# Recognizing a helical surface on a VapC family toxin

How can a small protein grip a surface on which leucines and aromatic rings lie among alanines, glycines and polar side chains? It must cover nonpolar groups closely without stranding hydrogen-bonding groups away from water. The target here is a VapC family toxin from a type II toxin-antitoxin system of Pseudomonadota, and the binder is a 94-residue minibinder. All structures and binding effects are computed, not measured.

Target sequence: MVARSVLDASALLAYLRREAGWEQVLQAFTGTATMTTVNFGEVAGWLVRNGADETAVRALRNGLVFPLTPVDDDLCIRAALLEPLTRSKGLGIGDRLCLALAARSNAAAVTADAAWQEIATGVGVEVQLIR

Starting binder sequence: DELEDFYKAFLFFKKKGFKGYAEYLALSFRHLVKQAKLNAKDPEEFLNFLKRLVEPIDKIKEKAKELGEEKVYELFDEVKKEVEEEIEKAEKEL

Predicted structure:
């Protein structure tokens, strides 16, 4: 399967919470989408901090309408090489993994974080800002 | 049961005000039907999976009715009808 969209945690949460831009995330779901296991972990962590138990987290995982992409060592290296372009913008390891997967897959990175637009050209990735 | 967890998750996300979760869960059920249809070894395996979906869908519909969530009730009524149509088709192929 070849993903056309790589979602970050903010994109999935925007849909689940019906925040601005949720319609664009729905469009990504109807296409070919993926998310790294680390970015899903960020969504799961947000849910646990907001009171979710294991049942709720596993139900979200089992009901995903797109596959997760495991983080391998090649992806970790690609993400590390993005440090010079991303550190000054406050992007973390999960953000770099999402961008790295999008670049490796020749896919768009789908996010609510406007800071990604500033680095898109340098990273060589199309960024779809959902709002 | 993994499918029972969907009902429990519906209750949690509704309680926490995740306004998009019910619609997402409807997409999830539709996706699961599509994936099972593509991946099942034979019509009997597909039929058994479809029958397992009915209970959590009914529980969600009943809760939505109790809460006055008419749009959620109608959404999952549509999902149930789609599952029932697939059940009927699969039964004819046995």
């Amino acid at each position: 399967m070849v993903a056309r969209s790589v979602l970050d945690a903010s994109a999935l949460l925007a849909y689940l919470r019906r925040e601005a831009g949720w319609e664009q995330v729905l469009q990504a779901f109807t296409g070919t989408a993926t998310m790294t296991t680390v970015n899903f972990g960020e969504v799961a962590g947000w849910l646990v901090r907001n009171g979710a138990d294991e049942t709720a987290v596993r139900a979200l995982r089992n009901g995903l309408v797109f596959p997760l992409t495991p983080v391998d060592d090649d992806l970790c290296i690609r993400a590390a090489l993005l440090e010079p372009l991303t550190r000054s913008k406050g992007l973390g390891i999960g953000d770099r993994l999402c961008l790295a997967l999008a670049a490796r897959s020749n896919a768009a990175a789908v996010t609510a974080d406007a800071a990604w637009q500033e680095i898109a050209t340098g990273v060589g990735v199309e960024v779809q800002l959902i709002r | 049961d993994e499918l029972e967890d969907f009902y429990k998750a519906f209750l949690f996300f509704k309680k926490k005000g995740f306004k998009g979760y019910a619609e997402y869960l409807a997409l999830s059920f539709r996706h699961l039907v599509k994936q099972a249809k593509l991946n099942a070894k034979d019509p009997e395996e597909f039929l058994n999976f479809l029958k397992r979906l009915v209970e959590p869908i009914d529980k969600i519909k009943e809760k939505a009715k109790e809460l006055g969530e008419e749009k959620v009730y109608e959404l999952f009524d549509e999902v149930k009808k789609e599952v029932e149509e697939e059940i009927e088709k699969a039964e004819k192929e046995l």

The binder presents its first two helices and the loop between them. Each mutant is made from the best design so far, called the reference, and compared with it. All replacements are in the binder.

## The two contact helices

The first mutant combines E to D at position 2 with F to N at position 12, both in helix 1. Binder E2 only grazes target N62, while F12 rests on target G51, A52 and A56. Predicted affinity falls sharply, and no reliable bound arrangement emerges. A small amide is probably a poor cover for this nonpolar patch, although the effect of D2 cannot be separated out.

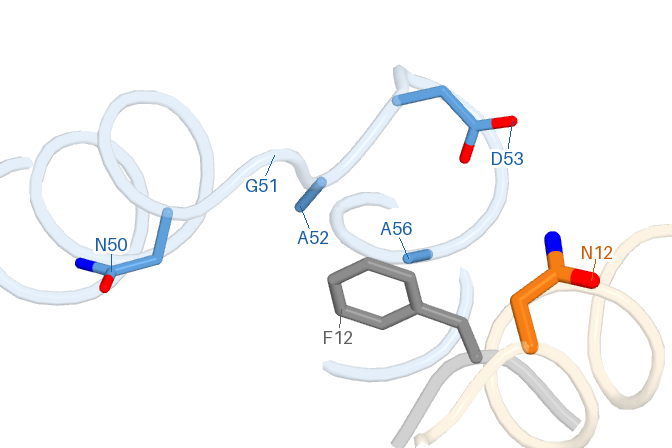
F to N at position 12, overlaid on the earlier pose near target G51, A52 and A56, with the old side chain gray, the new one orange and target residues blue. Throughout, dashed lines are the polar contacts of just the one model drawn; some don't hold up in repeat predictions, and the text doesn't count them.

In helix 2, L to P at position 27 comes with L to Y at position 32. The first leucine brushes target Y15, L26, F29 and V65, and the second brushes target N62. The pair is predicted to be strongly deleterious, leaving the binder's placement uncertain. Proline lacks a backbone NH and may distort the helix.

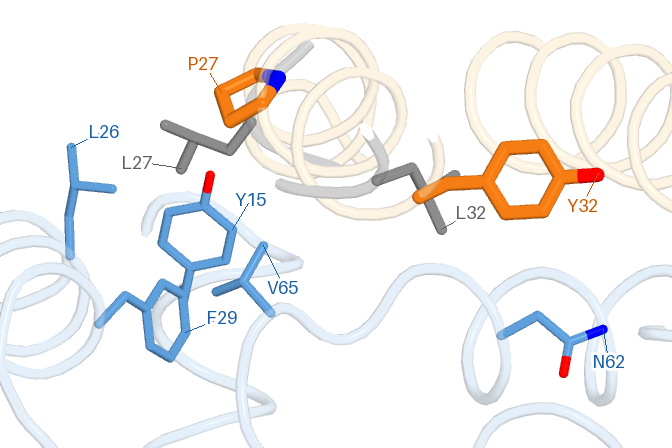
L to P at position 27 and L to Y at position 32, with target Y15, F29, N62 and V65.

Another mutant carries F to W at position 6 and F to Y at position 13. In helix 1, F6 lies against target A59, N62 and G63, and F13 against target L47. Predicted affinity drops steeply, and the complex cannot be modelled with confidence. Either enlarged ring could disturb the fit.

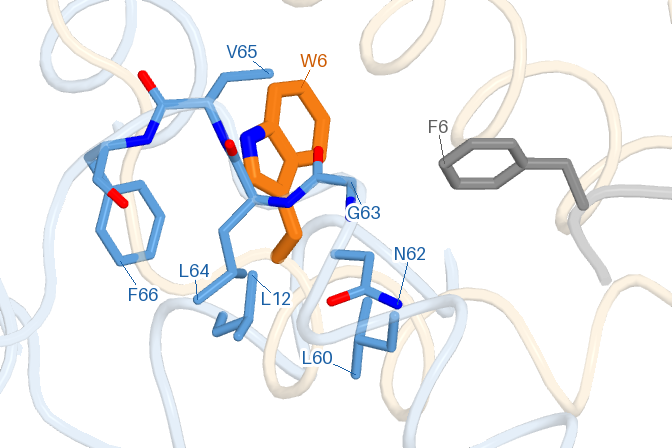
F to W at position 6, overlaid on the earlier pose near target N62, G63 and L64.

Helix 2 next receives E to S at position 23 and Y to F at position 24. Binder E23 forms a salt bridge with target R18. Binder Y24 contacts target Y15, L16, F29, L64 and V65, hydrogen bonding to the V65 backbone. Predicted affinity rises, and this mutant becomes the reference. S23 hydrogen bonds to target Y15 and R18, while F24 exchanges target V65 for L60 and G63 and keeps its other neighbors. Without its hydroxyl, the ring may settle better into this hydrophobic pocket, though the serine may also contribute.

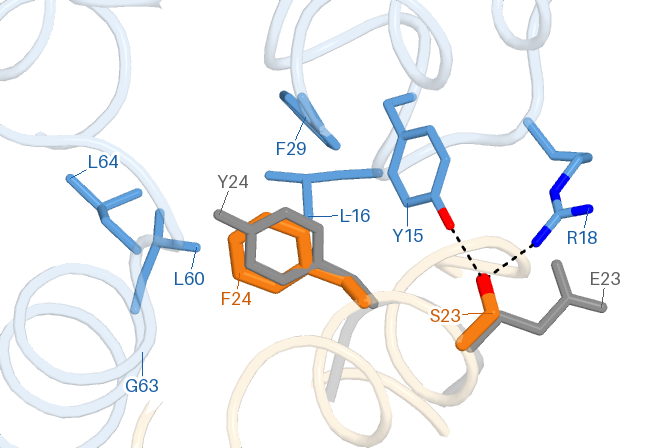
E to S at position 23 and Y to F at position 24, with target Y15, L16, R18, F29 and L60.

F to Y at position 13 returns, now with L to M at position 27. The phenylalanine touches target L47, and the leucine skims the target around F29. The result is a large fall in predicted affinity. Y13 still meets L47, but M27 finds no lasting partner, the binder shifts, and its F6 leaves target A59, N62 and G63. That distant loss may explain the cost.

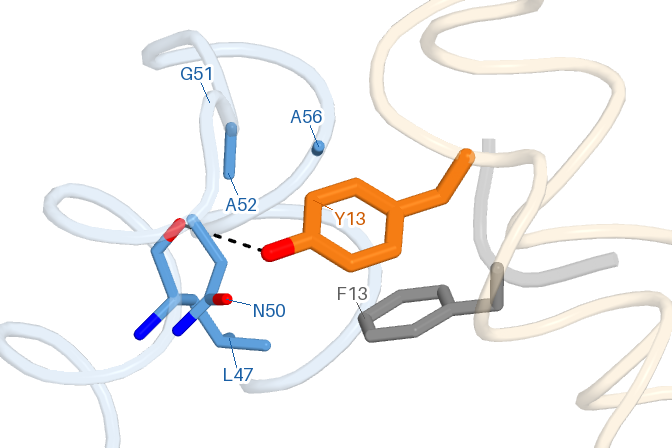
F to Y at position 13, with target L47, N50 and A56.

## The helix 1 face and its surroundings

F to W at position 12 is paired with P to V at position 56. Binder F12 covers target G51, A52 and A56, whereas P56, in helix 3, has no steady contact with the target. The combination is predicted to be beneficial, and both replacements are carried forward. W12 keeps the old contacts and reaches target L47, suggesting that this patch rewards a broad ring where asparagine offers little cover. V56 stays off the interface, but removing a helical proline could help indirectly.

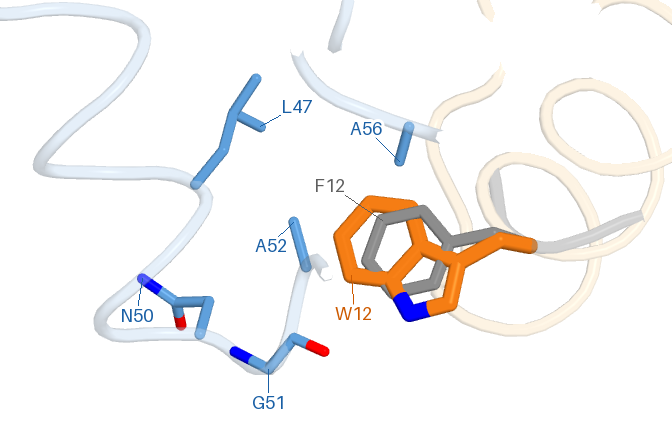
F to W at position 12, with target L47, G51, A52 and A56.

Nearby come D to N at position 5 and A to F at position 9. Binder D5 leans on target T55, and A9 scarcely reaches target A56 and A59. Predicted affinity falls a long way. N5 retains T55, and F9 presses on target A56, A59 and L60. Elsewhere, binder F13 gains target L16 and binder L27 gains target F29, but binder F6 loses A59 and F18 loses L16. The added ring may displace its neighbors, so filling space need not improve a fit.

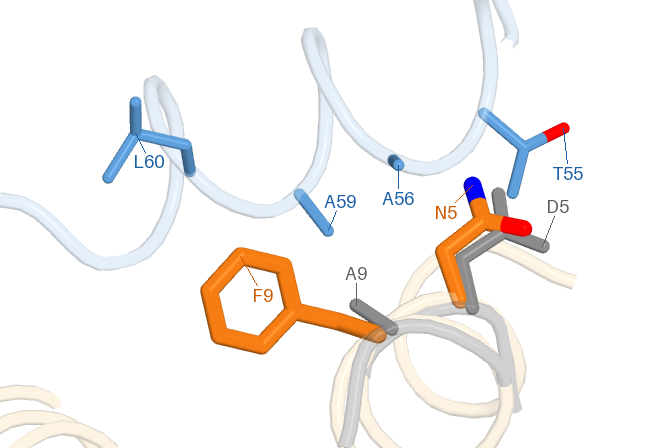
D to N at position 5 and A to F at position 9, with target T55, A56, A59 and L60.

## The contacts around target L47 and Y15

F to M at position 13 accompanies S to V at position 23. In the reference, F13 touches target L47 and S23 hydrogen bonds to target Y15. These replacements are predicted to be highly deleterious, with no dependable binding geometry. Methionine gives up the flat ring, and valine is a branched residue that helices accommodate poorly; either might matter.

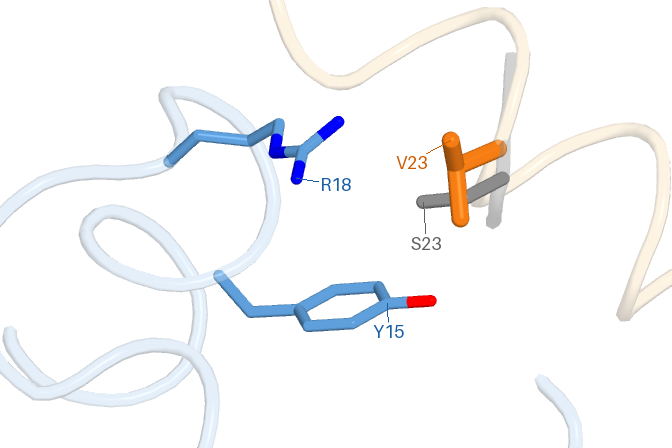
S to V at position 23, with target Y15 and R18.

Y to L at position 21 and L to Y at position 27 alter marginal contacts of helix 2. Binder Y21 grazes target L16 and A59, and L27 grazes target Y15, L26, F29 and V65. Predicted affinity plunges, and the binder has no well-defined placement. Such light contacts do not explain so large an effect.

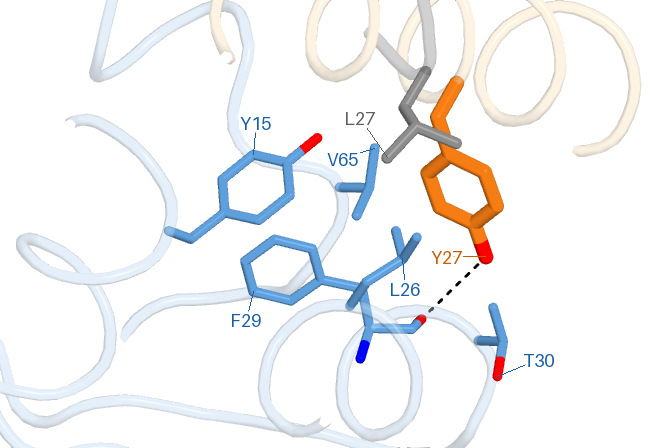
L to Y at position 27, with target Y15, L26, F29 and V65.

In helix 1, F to I at position 6 joins K to P at position 16. Binder F6 spans target A59, N62 and G63, while K16 hydrogen bonds to the backbone of target N50. Predicted affinity falls. Neither new residue holds a contact, and binder K8, F18 and F24 lose target T55, L16 and F29, respectively. Binder G17 gains a backbone hydrogen bond to target R17, and binder L27 meets target L26, apparently without compensating. Isoleucine may lack the reach, and proline may reshape the helix end.

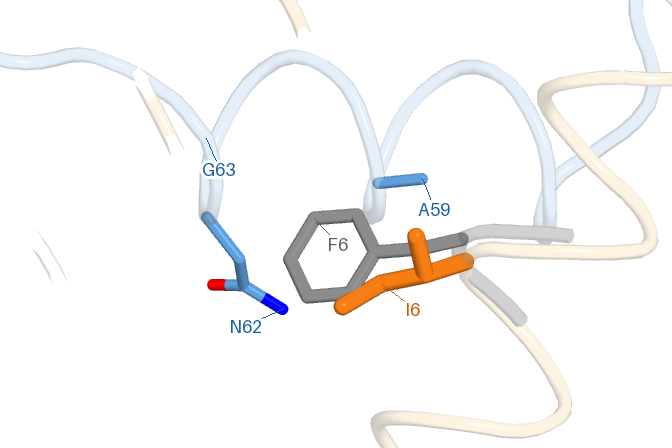
F to I at position 6, with target A59, N62 and G63.

F to L at position 13 and S to Y at position 23 replace the ring beside target L47 and the hydroxyl bonded to target Y15. The predicted loss of affinity is severe, and no convincing complex forms in the model. Leucine may fill the ring's space poorly, or tyrosine may be too bulky for the serine's place.

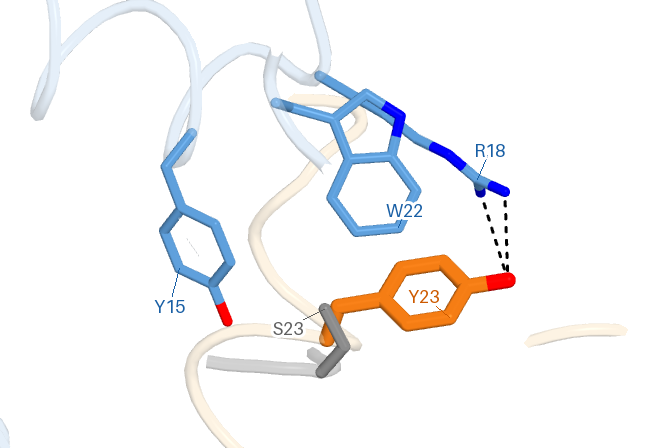
S to Y at position 23, with target Y15, R18 and W22.

The same contacts, with target L47 and Y15, are involved when F to Y at position 13 is combined with S to M at position 23. This pair is predicted to be neutral, so the reference stays. Y13 touches target L47 and A56 and hydrogen bonds to the A56 backbone, while M23 lies against Y15. Binder K8, W12 and F24 lose target T55, L47 and F29, respectively, so gains and losses may cancel. The effect of Y13 seems to depend on its companion replacement, and the hydrogen bond at position 23 appears dispensable here.

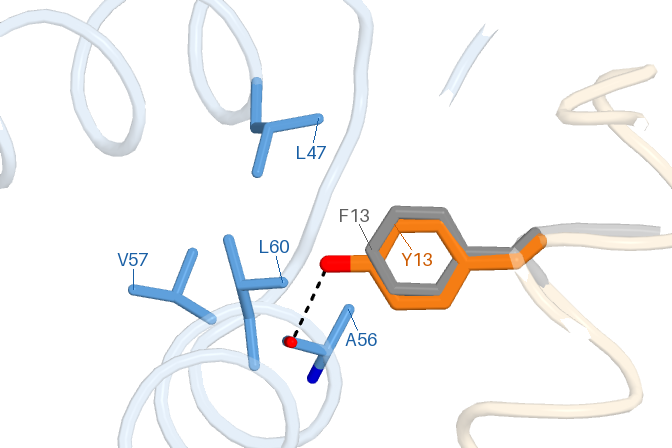
F to Y at position 13, with target L47, A56, V57 and L60.

## The connecting loop and its flanking helices

The loop receives F to Y at position 18 and K to D at position 19. Binder F18 nestles among target L16, R17, W46 and L47, and K19 lies along target R18. Predicted affinity is essentially unchanged, and neither replacement is kept. Y18 retains all but L16, while D19 only brushes target L16 and R18, forming no salt bridge. Preserving the ring probably preserves most of the loop's contribution.

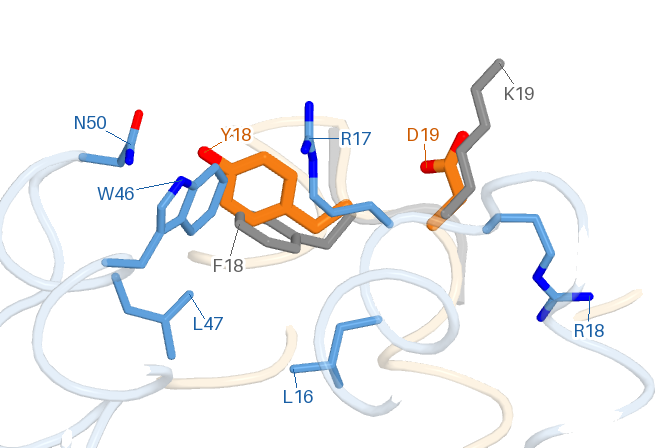
F to Y at position 18 and K to D at position 19, with target L16, R17, R18, W46 and L47.

F to M at position 6 comes with F to H at position 24. Binder F6 covers target A59, N62 and G63, and F24 occupies the pocket of target Y15, L16, F29, L60, G63 and L64. A strongly deleterious effect is predicted. M6 keeps only N62. H24 touches only Y15 and L16 and hydrogen bonds to Y15, which binder S23 no longer does. Although binder L27 gains target V65, the thinner chain and the more polar ring probably leave too much nonpolar surface uncovered.

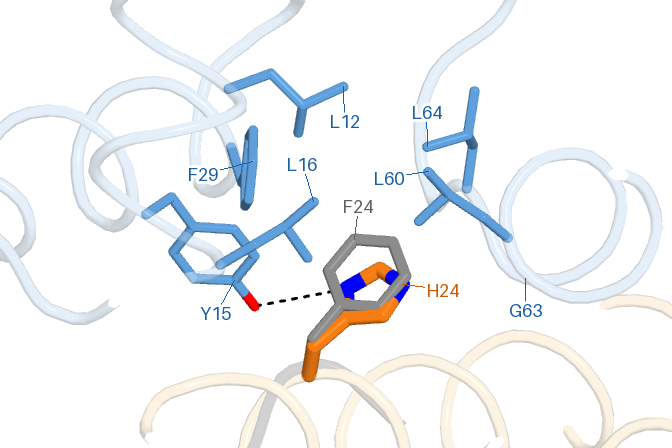
F to H at position 24, with target Y15, L16, F29, L60 and L64.

F to L at position 13 and F to K at position 18 remove rings that both touch target L47, with F18 also meeting target L16, R17 and W46. Predicted affinity falls steeply, and the binding mode is unresolved. Lysine would bring positive charge near target R17, but L13 also occurs in an earlier mutant with a large loss, so the cause remains open.

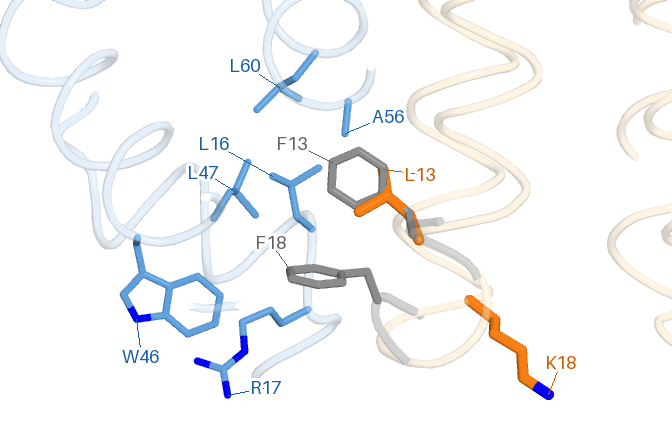
F to L at position 13 and F to K at position 18, overlaid on the earlier pose near target R17, W46 and L47.

Farther along helix 2 are H to N at position 31 and Q to N at position 35. Binder H31 touches target V65, while Q35 has no steady partner. The effect is predicted to be neutral, and the reference is retained. N31 still meets V65 and N35 remains free, suggesting a tolerant edge.

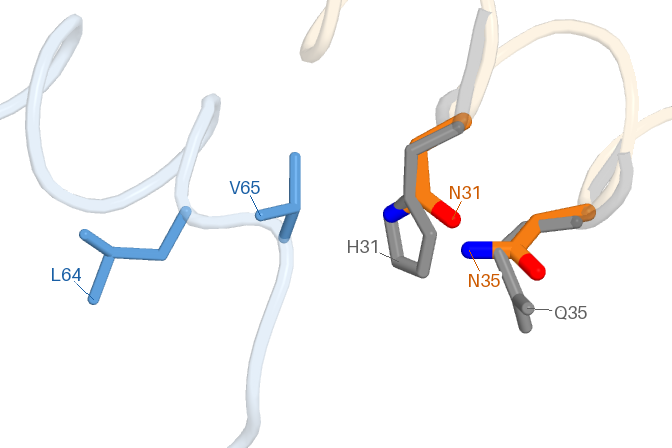
H to N at position 31 and Q to N at position 35, with target L64 and V65.

## The assembled interface

The best design carries F to W at position 12, E to S at position 23, Y to F at position 24 and P to V at position 56. Its interface is modelled with confidence, and its predicted affinity is far above that of the starting binder.

Final binder sequence: DELEDFYKAFLWFKKKGFKGYASFLALSFRHLVKQAKLNAKDPEEFLNFLKRLVEVIDKIKEKAKELGEEKVYELFDEVKKEVEEEIEKAEKEL

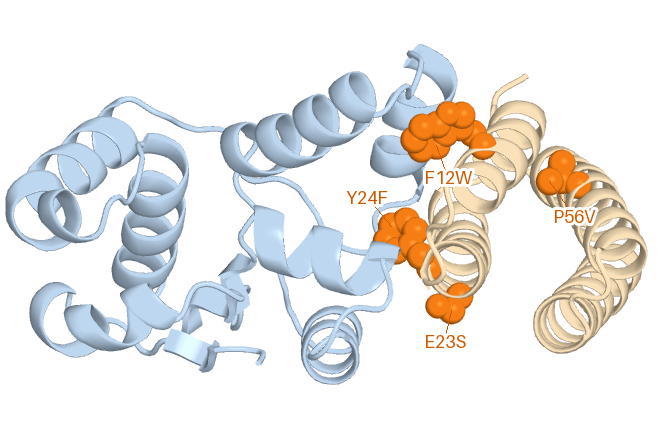
The final complex, with the target pale blue, the binder pale orange and the side chains that differ from the start as orange spheres.

Since all replacements come in pairs, preferences at single positions are inferences. The predictions favor an aromatic interface: binder F6 over target A59 to G63, W12 across target L47, G51, A52 and A56, F13 beside target L47, F18 against target R17 and W46, and F24 in the hydrophobic pocket lined by target Y15, L16, F29, L60 and L64. Tyrosine can be tolerated at position 18 and, in one setting, at 13. Binder S23 and K16 and the backbone of G20 add hydrogen bonds to target Y15, N50 and L16, respectively, while binder positions 19, 31 and 35 appear more permissive.

The predictions argue against replacing these rings with aliphatic or small polar side chains, enlarging binder F6 or A9, and introducing proline into the contact helices. They also favor keeping binder L27, light though its contacts are.